The target is the bacterial SsrA-binding protein.

Target sequence: MKNKKETMRAVATNRKARHLYNIEATYEAGIVLIGCEVKSVKASKISLTDSYATIASGEVFLYNMHISLYEKKDGFTHYSTRRKRKLLLKKMEIRKLTGKIQERGYTLVPLKVYVSRRGIVKVELGLAKGKKKFEKREAIREREIRRELERIQKGIDK

Starting binder: SLLDDLEDLIEDIKKSPLPEAYIIIRFWMEQIADELAEEFGEEIAEEFEEMAEEYLDYYGEDLSPEQIKEIIESFLKFILEQEQ

Modelled complex:
Amino acid sequence: MKNKKETMRAVATNRKARHLYNIEATYEAGIVLIGCEVKSVKASKISLTDSYATIASGEVFLYNMHISLYEKKDGFTHYSTRRKRKLLLKKMEIRKLTGKIQERGYTLVPLKVYVSRRGIVKVELGLAKGKKKFEKREAIREREIRRELERIQKGIDK
Amino acid sequence: SLLDDLEDLIEDIKKSPLPEAYIIIRFWMEQIADELAEEFGEEIAEEFEEMAEEYLDYYGEDLSPEQIKEIIESFLKFILEQEQ
């Protein structure tokens, strides 16, 4: 086996984000983790569901990302599994993102977490714009279908 | 640029508790190596990474302020030597 195409290993993907948003740009970010969190992430015990990032005072923070507790010989190290975590990006990227997220309908979402060839945990951060037209239309359609079912039910009672 | 990345590393170190330094340094080491590869080729980038990994392997994950300074100085020296 001489093929060395395995350069980066994805440990989590945010599939719902691609359905909810148009992704206009992506950025490679570092993430500051506790040592036991690193082990859980490398074991793919991580979820990006409902996670998002914000920018405050020139720093980027990732919220609501779940990292399972890592089992040790003498128990678990206690941490909040959904604690906020600092992301590392180039200063110029943070400036650009700060301007963009002030625009209506933009948010920052993690799209993927992966491990580099040197074992470094990284996050693909997406600049995302909501597809609220599609969600709104589906919600309206669901409500209309439920109304029609109620009308049919009442008509039967006649 | 290389020096921009080094400045960003320094800023992240200054804003962070000491236990976070190892992870921060490893992230920026890889970013700097990627830029070195683009500008000077893969062989130079590999030399940088090997030098950086040797420091990190020797010192371990619980870096002292003096060890952090020494690592960052080695990064700066390496970068400046390539620009001659």
């Amino acid at each position: 086996m001489k093929n060395k195409k395995e350069t980066m290993r994805a440990v989590a993907t945010n599939r719902k984000a691609r359905h909810l948003y148009n992704i206009e740009a992506t950025y490679e970010a570092g993430i500051v983790l506790i040592g036991c969190e690193v082990k859980s992430v490398k074991a793919s015990k991580i979820s990006l569901t409902d996670s998002y990032a914000t920018i405050a005072s020139g720093e980027v923070f990732l919220y609501n990302m779940h990292i399972s507790l890592y089992e040790k010989k003498d128990g678990f190290t206690h941490y909040s599994t959904r604690r906020k975590r600092k992301l590392l990006l180039k200063k110029m990227e943070i400036r650009k993102l700060t301007g963009k997220i002030q625009e209506r309908g933009y948010t920052l979402v993690p799209l993927k977490v992966y491990v580099s060839r040197r074992g470094i945990v990284k996050v693909e951060l997406g600049l995302a714009k909501g597809k609220k037209k599609f969600e709104k239309r589906e919600a309206i359609r669901e409500r209309e279908i439920r109304r029609e079912l109620e009308r049919i039910q009442k008509g039967i009672d006649k | 640029s290389l020096l921009d990345d080094l400045e960003d590393l320094i800023e992240d170190i200054k804003k962070s508790p000491l236990p976070e330094a190892y992870i921060i340094i490893r992230f920026w080491m890889e970013q700097i190596a990627d830029e070195l590869a683009e500008e000077f080729g893969e062989e130079i980038a590999e030399e940088f990474e090997e030098m950086a990994e040797e420091y990190l392997d020797y010192y371990g994950e619980d870096l002292s302020p003096e060890q952090i300074k020494e690592i960052i100085e080695s990064f700066l020296k390496f970068i400046l030597e390539q620009e001659q």

All structures and binding effects here are computed estimates that would still need checking at the bench.

Round 1 makes four replacements in the starting binder, our first incumbent: Ser16Asn, Phe27Tyr, Glu73Ser and Lys77Glu. Ser16, in a loop, hydrogen-bonds to target Lys86, and Phe27, on helix 2, rests against target Ala29, Gly30, Leu88 and Lys122. The other two, on helix 4, make no lasting contact. The resulting complex is predicted to be far looser than the incumbent's. The variant cannot be placed reliably on the target, so there are no new contacts to read, and no single replacement can be blamed.

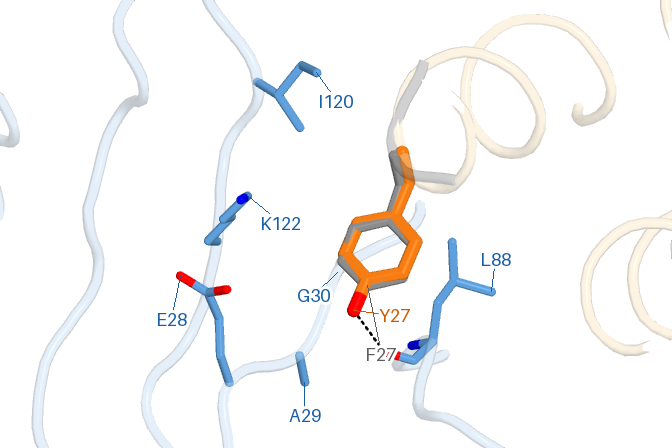
Phe27Tyr, with the old side chain gray, the new one orange, and target residues including Ala29, Gly30, Leu88 and Lys122 blue. Here and below, any dashes link polar atoms that lie close in one sampled model; only those that persist from model to model count as bonds in the text.

Round 2 tries Glu7Lys, Asp8Glu, Trp28Arg and Ala37Lys. Asp8, on helix 1, lies against target Lys91 and hydrogen-bonds to its backbone, while Trp28, on helix 2, covers target Leu89 and Lys90. Glu7 and Ala37 have no regular partners. The calculations indicate that this set strongly disfavors complex formation. No dependable pose emerges. Trp28Arg is a reasonable suspect, since it trades a broad aromatic surface for a positive charge beside target lysines.

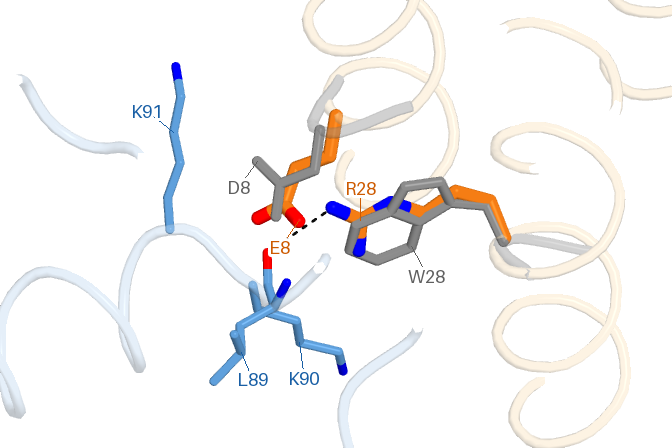
Asp8Glu and Trp28Arg beside target Leu89, Lys90 and Lys91.

Round 3 combines Asp12Glu, Ile23Asn, Phe27Tyr and Glu49Lys. Besides the Phe27 contacts, this involves Asp12 grazing target Leu88, Ile23 leaning on target Leu33, and Glu49, on helix 3, forming a salt bridge with target Arg118. Carrying these four, the binder is expected to bind much less readily. Its position is uncertain, but lost nonpolar contact and a lysine facing an arginine could both contribute.

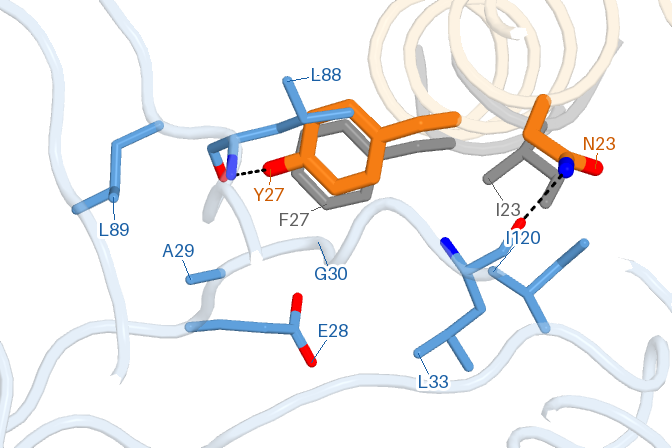
Phe27Tyr and Ile23Asn with target Gly30, Leu33, Leu88 and nearby residues.

Round 4 reverses two charges with Glu30Arg and Glu53Lys. Glu30, on helix 2, hydrogen-bonds to target Ser116, touches target Ile120 and pairs with target Lys122. Glu53, on helix 3, only brushes target Arg118. The predicted effect on binding is to weaken it greatly. There is no trustworthy pose, though repulsion seems likely when two acids near basic target residues become basic themselves.

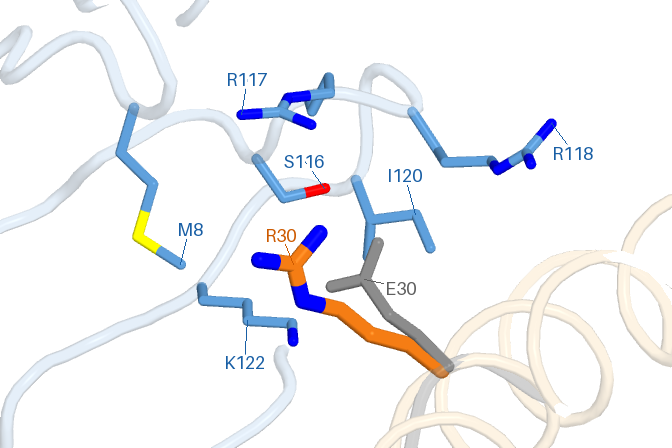
Glu30Arg laid onto the earlier design's pose, near target Ser116, Arg118, Ile120 and Lys122.

Round 5 brings Asp8Trp, Ser16Glu, Glu35Asp and Glu49Gln. The original residues hydrogen-bond to target Lys91 and Lys86 and form salt bridges with target Lys90 and Arg118, respectively. Together the replacements seem to diminish predicted affinity sharply. The new contacts are unresolved. Removing the acids at binder positions 8 and 49 and shortening the one at 35 may loosen several polar links at once.

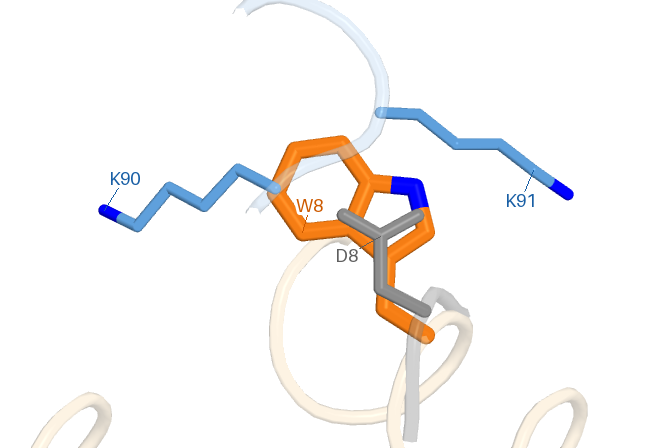
Asp8Trp next to target Lys90 and Lys91.

Round 6 tests Phe27Val alone, changing the ring that lies across target Ala29, Gly30, Leu88 and Lys122. The modelled complex is likely much looser than the incumbent's, and it has no well-defined arrangement. Alanine and glycine leave the target's strand surface with little side-chain cover, and valine probably cannot reach across it as a flat ring does.

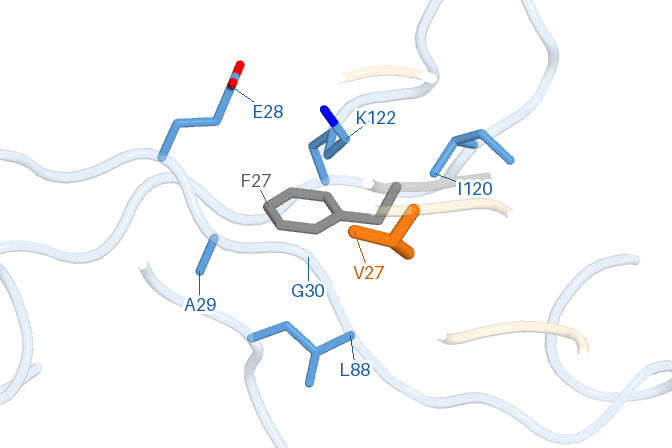
Phe27Val with target residues including Ala29, Gly30, Leu88 and Lys122.

Round 7 introduces Glu11Asp, Asp12Trp, Glu30Tyr and Gln31Lys. The two helix 1 acids only skim target Lys91 and Leu88, whereas Glu30 and Gln31 both hold target Lys122, by a salt bridge and a hydrogen bond. By calculation, the combination heavily disfavors complex formation. Without a credible pose, my inference is that target Lys122 loses two partners and gains a repelling neighbor.

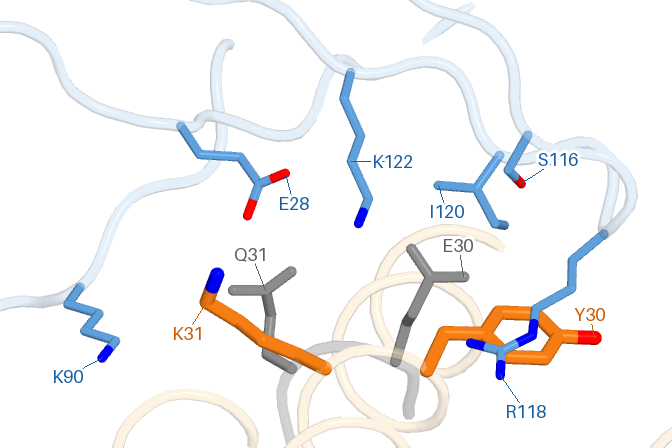
Glu30Tyr and Gln31Lys amid target Glu28, Lys90, Ser116, Arg118, Ile120 and Lys122.

Round 8 is Arg26Tyr, on helix 2. The arginine lies against target Ile120 and hydrogen-bonds to the backbone of target Arg118. With tyrosine there, the binder is predicted to bind less readily. Tyr26 keeps the packing but loses the backbone bond, and binder Gln31 also lets go of target Lys122. Those polar losses, with nothing gained in exchange, may explain the drop.

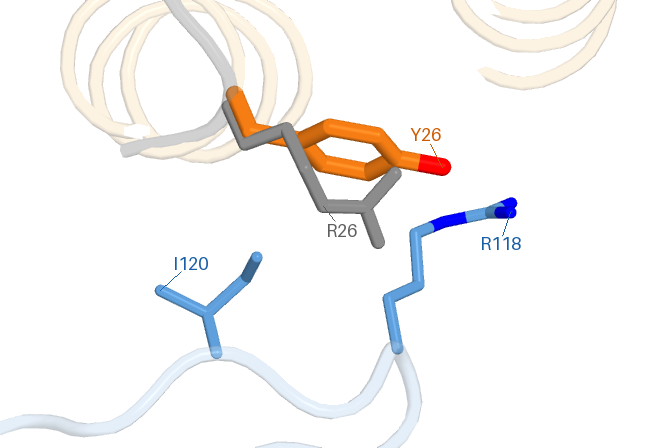
Arg26Tyr beside target Arg118 and Ile120.

Round 9 makes Ile24Leu, at a helix 2 position in contact with target Leu88. What this does to computed binding is weaken it severely, leaving no reliable placement. The two side chains are isomers and similarly hydrophobic, so the position of the branch presumably matters, although no contacts are available to show how.

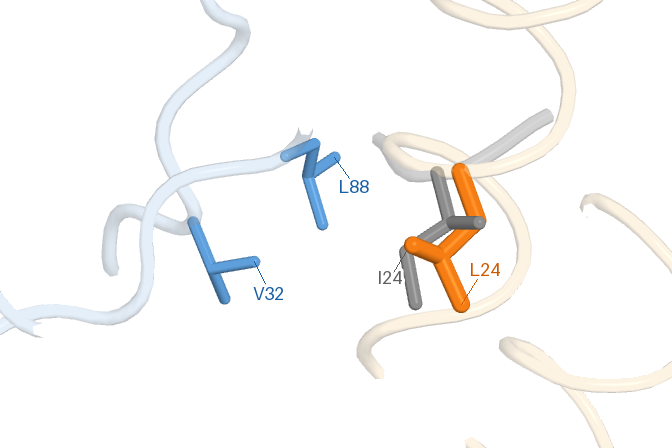
Ile24Leu with target Val32 and Leu88.

Round 10 pairs Asp12Glu with Phe27Ile. Asp12 is at the fringe of target Leu88, while Phe27 sits against that leucine and the neighboring strands. The pair appears to cut predicted affinity steeply. No clear pose results. Asp12Glu is not tested separately, but the outcome echoes Phe27Val and suggests that a branched aliphatic group cannot stand in for the ring.

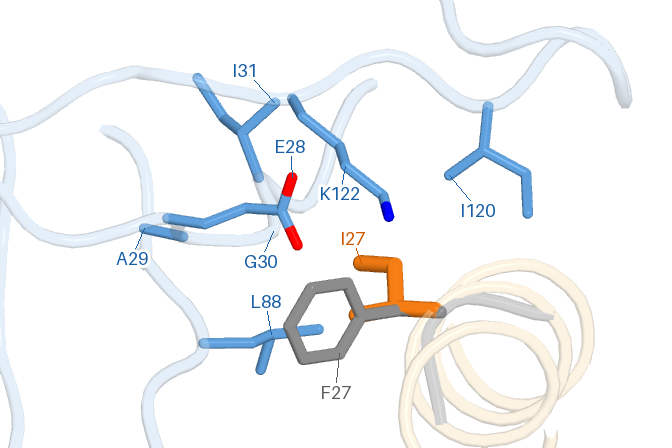
Phe27Ile overlaid on the earlier design's pose, with target Ala29, Gly30, Leu88 and their neighbors.

Round 11 is Pro17Glu, in the loop between helices 1 and 2, where the proline has no consistent target contact. This complex is predicted to be tighter, and the variant becomes the incumbent. Glu17 finds no steady partner either, and binder Ser16 loses its hydrogen bond to target Lys86, so the contacts do not explain the gain. A more flexible loop or extra negative charge near a basic target are both possibilities.

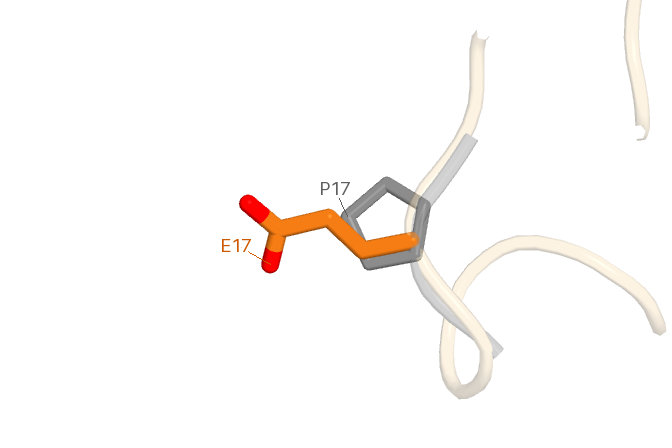
Pro17Glu, with no target residue close enough to be drawn.

Round 12 adds Glu11Asp and Phe27Thr to the new incumbent. Here Glu11 rests on target Lys91, and Phe27 still covers target Ala29, Gly30, Leu88 and Lys122. The calculations say the pair strongly disfavors complex formation, and they give no convincing pose. Threonine is small and branched like valine, so losing the ring is the likelier cause, though shortening Glu11 may add to it.

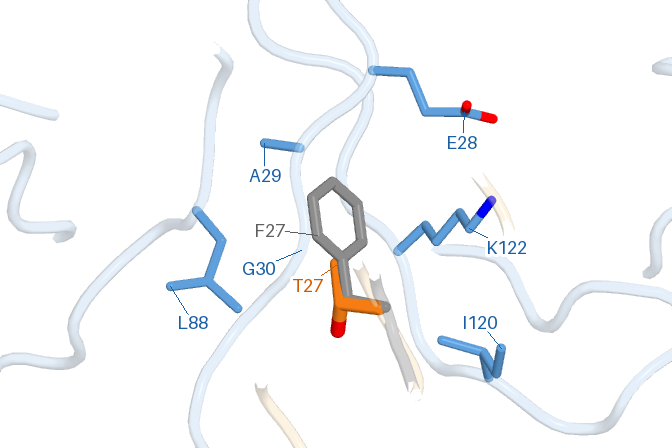
Phe27Thr placed on the earlier design's pose, near target Ala29, Gly30, Leu88 and Lys122.

Round 13 is Phe27Gly, which removes the side chain lying on that same strand surface. So modified, the binder is expected to engage the target far less readily. Again no arrangement is dependable. Glycine offers nothing to replace the ring's packing and may also destabilize helix 2.

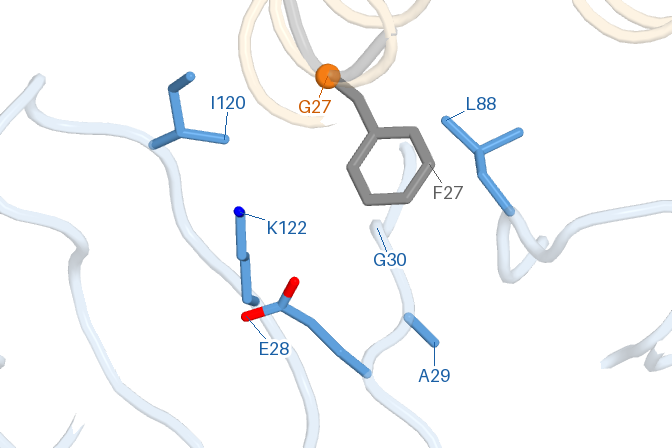
Phe27Gly superimposed on the earlier design's pose, with target Ala29, Gly30, Leu88 and surrounding residues.

Round 14 makes Pro19Ile, Ile23Thr, Phe27Tyr and Pro65Glu. Ile23 touches target Leu33 and Phe27 occupies its usual patch, while the prolines, on helices 2 and 4, have no stable partners. The predicted effect is to strengthen binding, and all four pass into the incumbent.

Ile19 now reaches target Ile34. Thr23 stays against target Leu33 and adds a hydrogen bond to its backbone. Tyr27 lies on target Gly30, Leu88 and Ile120 and hydrogen-bonds to the Leu88 backbone. Elsewhere, binder Asp34 gains a salt bridge with target Arg118, while binder Arg26 and Gln31 lose their hydrogen bonds. The hydroxyl-bearing residues plausibly help by satisfying exposed backbone without giving up packing, but no one replacement can take the credit. Phe27Tyr also appears in the rejected sets of rounds 1 and 3, so the accompanying changes evidently matter.

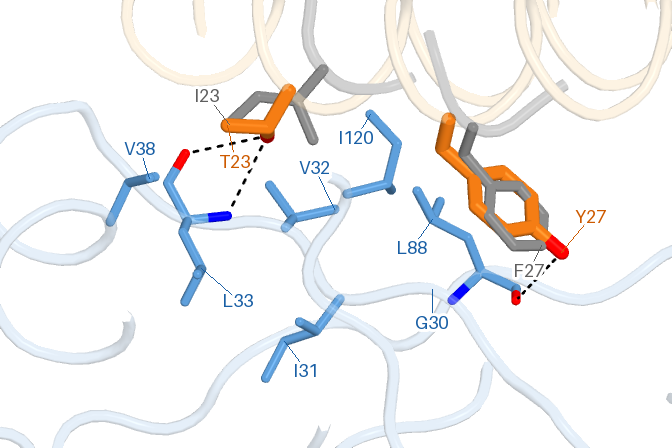
Phe27Tyr and Ile23Thr with target residues including Gly30, Leu33, Leu88 and Ile120.

Round 15 tries Ala45Glu on helix 3 and Glu73Ser on helix 4. Neither original residue keeps contact with the target. The pair seems to enhance predicted affinity and is carried forward. Glu45 forms salt bridges with target Arg117 and Arg118, while Ser73 remains without a partner. An acid meeting this basic loop is the natural explanation, although the two replacements are not separated.

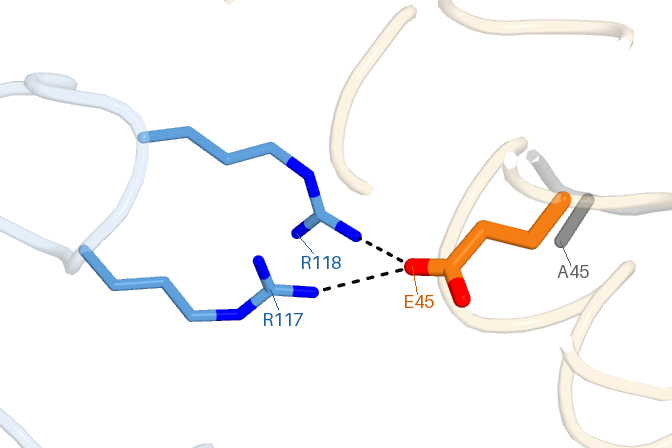
Ala45Glu beside target Arg117 and Arg118.

Round 16 is Ile24Val. In the current incumbent, the isoleucine nestles against target Val32 and Leu88. The modelled complex is likely looser with valine, which only grazes both residues. Binder Asp12 also loses a salt bridge to target Lys86, while the backbone of binder Lys15 gains a hydrogen bond to that lysine. Valine keeps the branching but is one carbon smaller, so together with Ile24Leu this suggests that both reach and shape count.

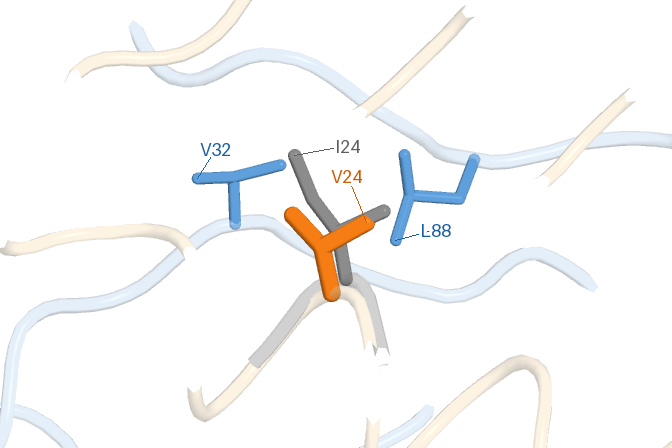
Ile24Val with target Val32 and Leu88.

Round 17 is Asp34Tyr, changing the helix 2 acid that pairs with target Arg118. The calculations indicate that it disfavors complex formation. Tyr34 makes only glancing contact with the arginine, which probably does not repay the lost salt bridge.

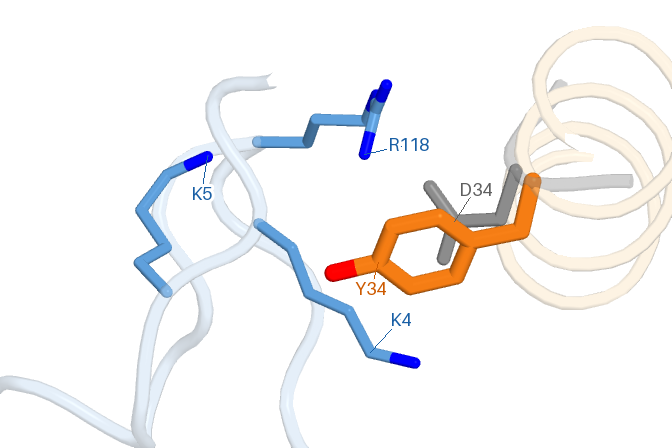
Asp34Tyr near target Lys4, Lys5 and Arg118.

The best design overall is the round 15 incumbent, predicted to bind far better than the start. It carries Pro17Glu, Pro19Ile, Ile23Thr, Phe27Tyr, Ala45Glu, Pro65Glu and Glu73Ser.

Final binder: SLLDDLEDLIEDIKKSELIEAYTIIRYWMEQIADELAEEFGEEIEEEFEEMAEEYLDYYGEDLSEEQIKEIISSFLKFILEQEQ

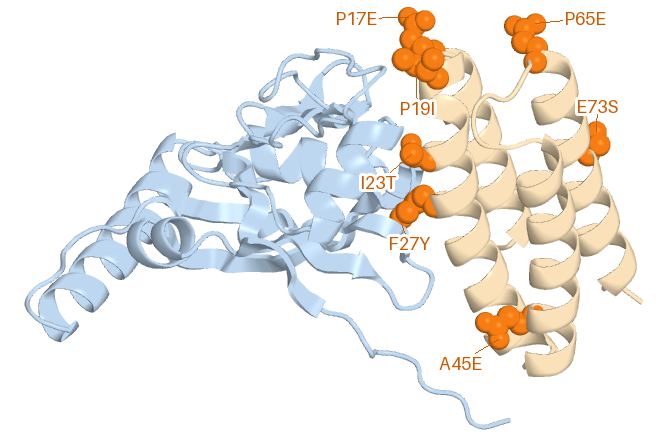
The whole final complex, with the target pale blue, the binder pale orange, and side chains that differ from the start as orange spheres.

For this target, the predictions favor a packed core along binder helix 2. Position 27 wants an aromatic ring, here a tyrosine over target Gly30, Leu88, Ile120 and Lys122. Its backbone hydrogen bond is not seen in the final model, so the packing looks like the steadier feature. Position 24 prefers isoleucine against target Val32 and Leu88, and position 26 does better with arginine than tyrosine beside target Ile120. Trp28 on target Leu89 and Lys90, Ile19 on target Ile34 and Thr23 at the target Leu33 backbone extend this face, though none is tested alone.

Around the core, the predictions favor acids facing the target's basic residues: binder Asp5 and Glu35 for Lys90, Asp12 for Lys86, Glu30 for Arg118 and Lys122, Asp34 and Glu49 for Arg118, and Glu45 for Arg117 and Arg118. Glutamate is also preferred to proline at binder position 17, for reasons the contacts leave open. The changes they argue against are small or aliphatic residues at 27, even close relatives of isoleucine at 24, loss of the salt-bridging acids, and new positive charges facing the target's lysines and arginines.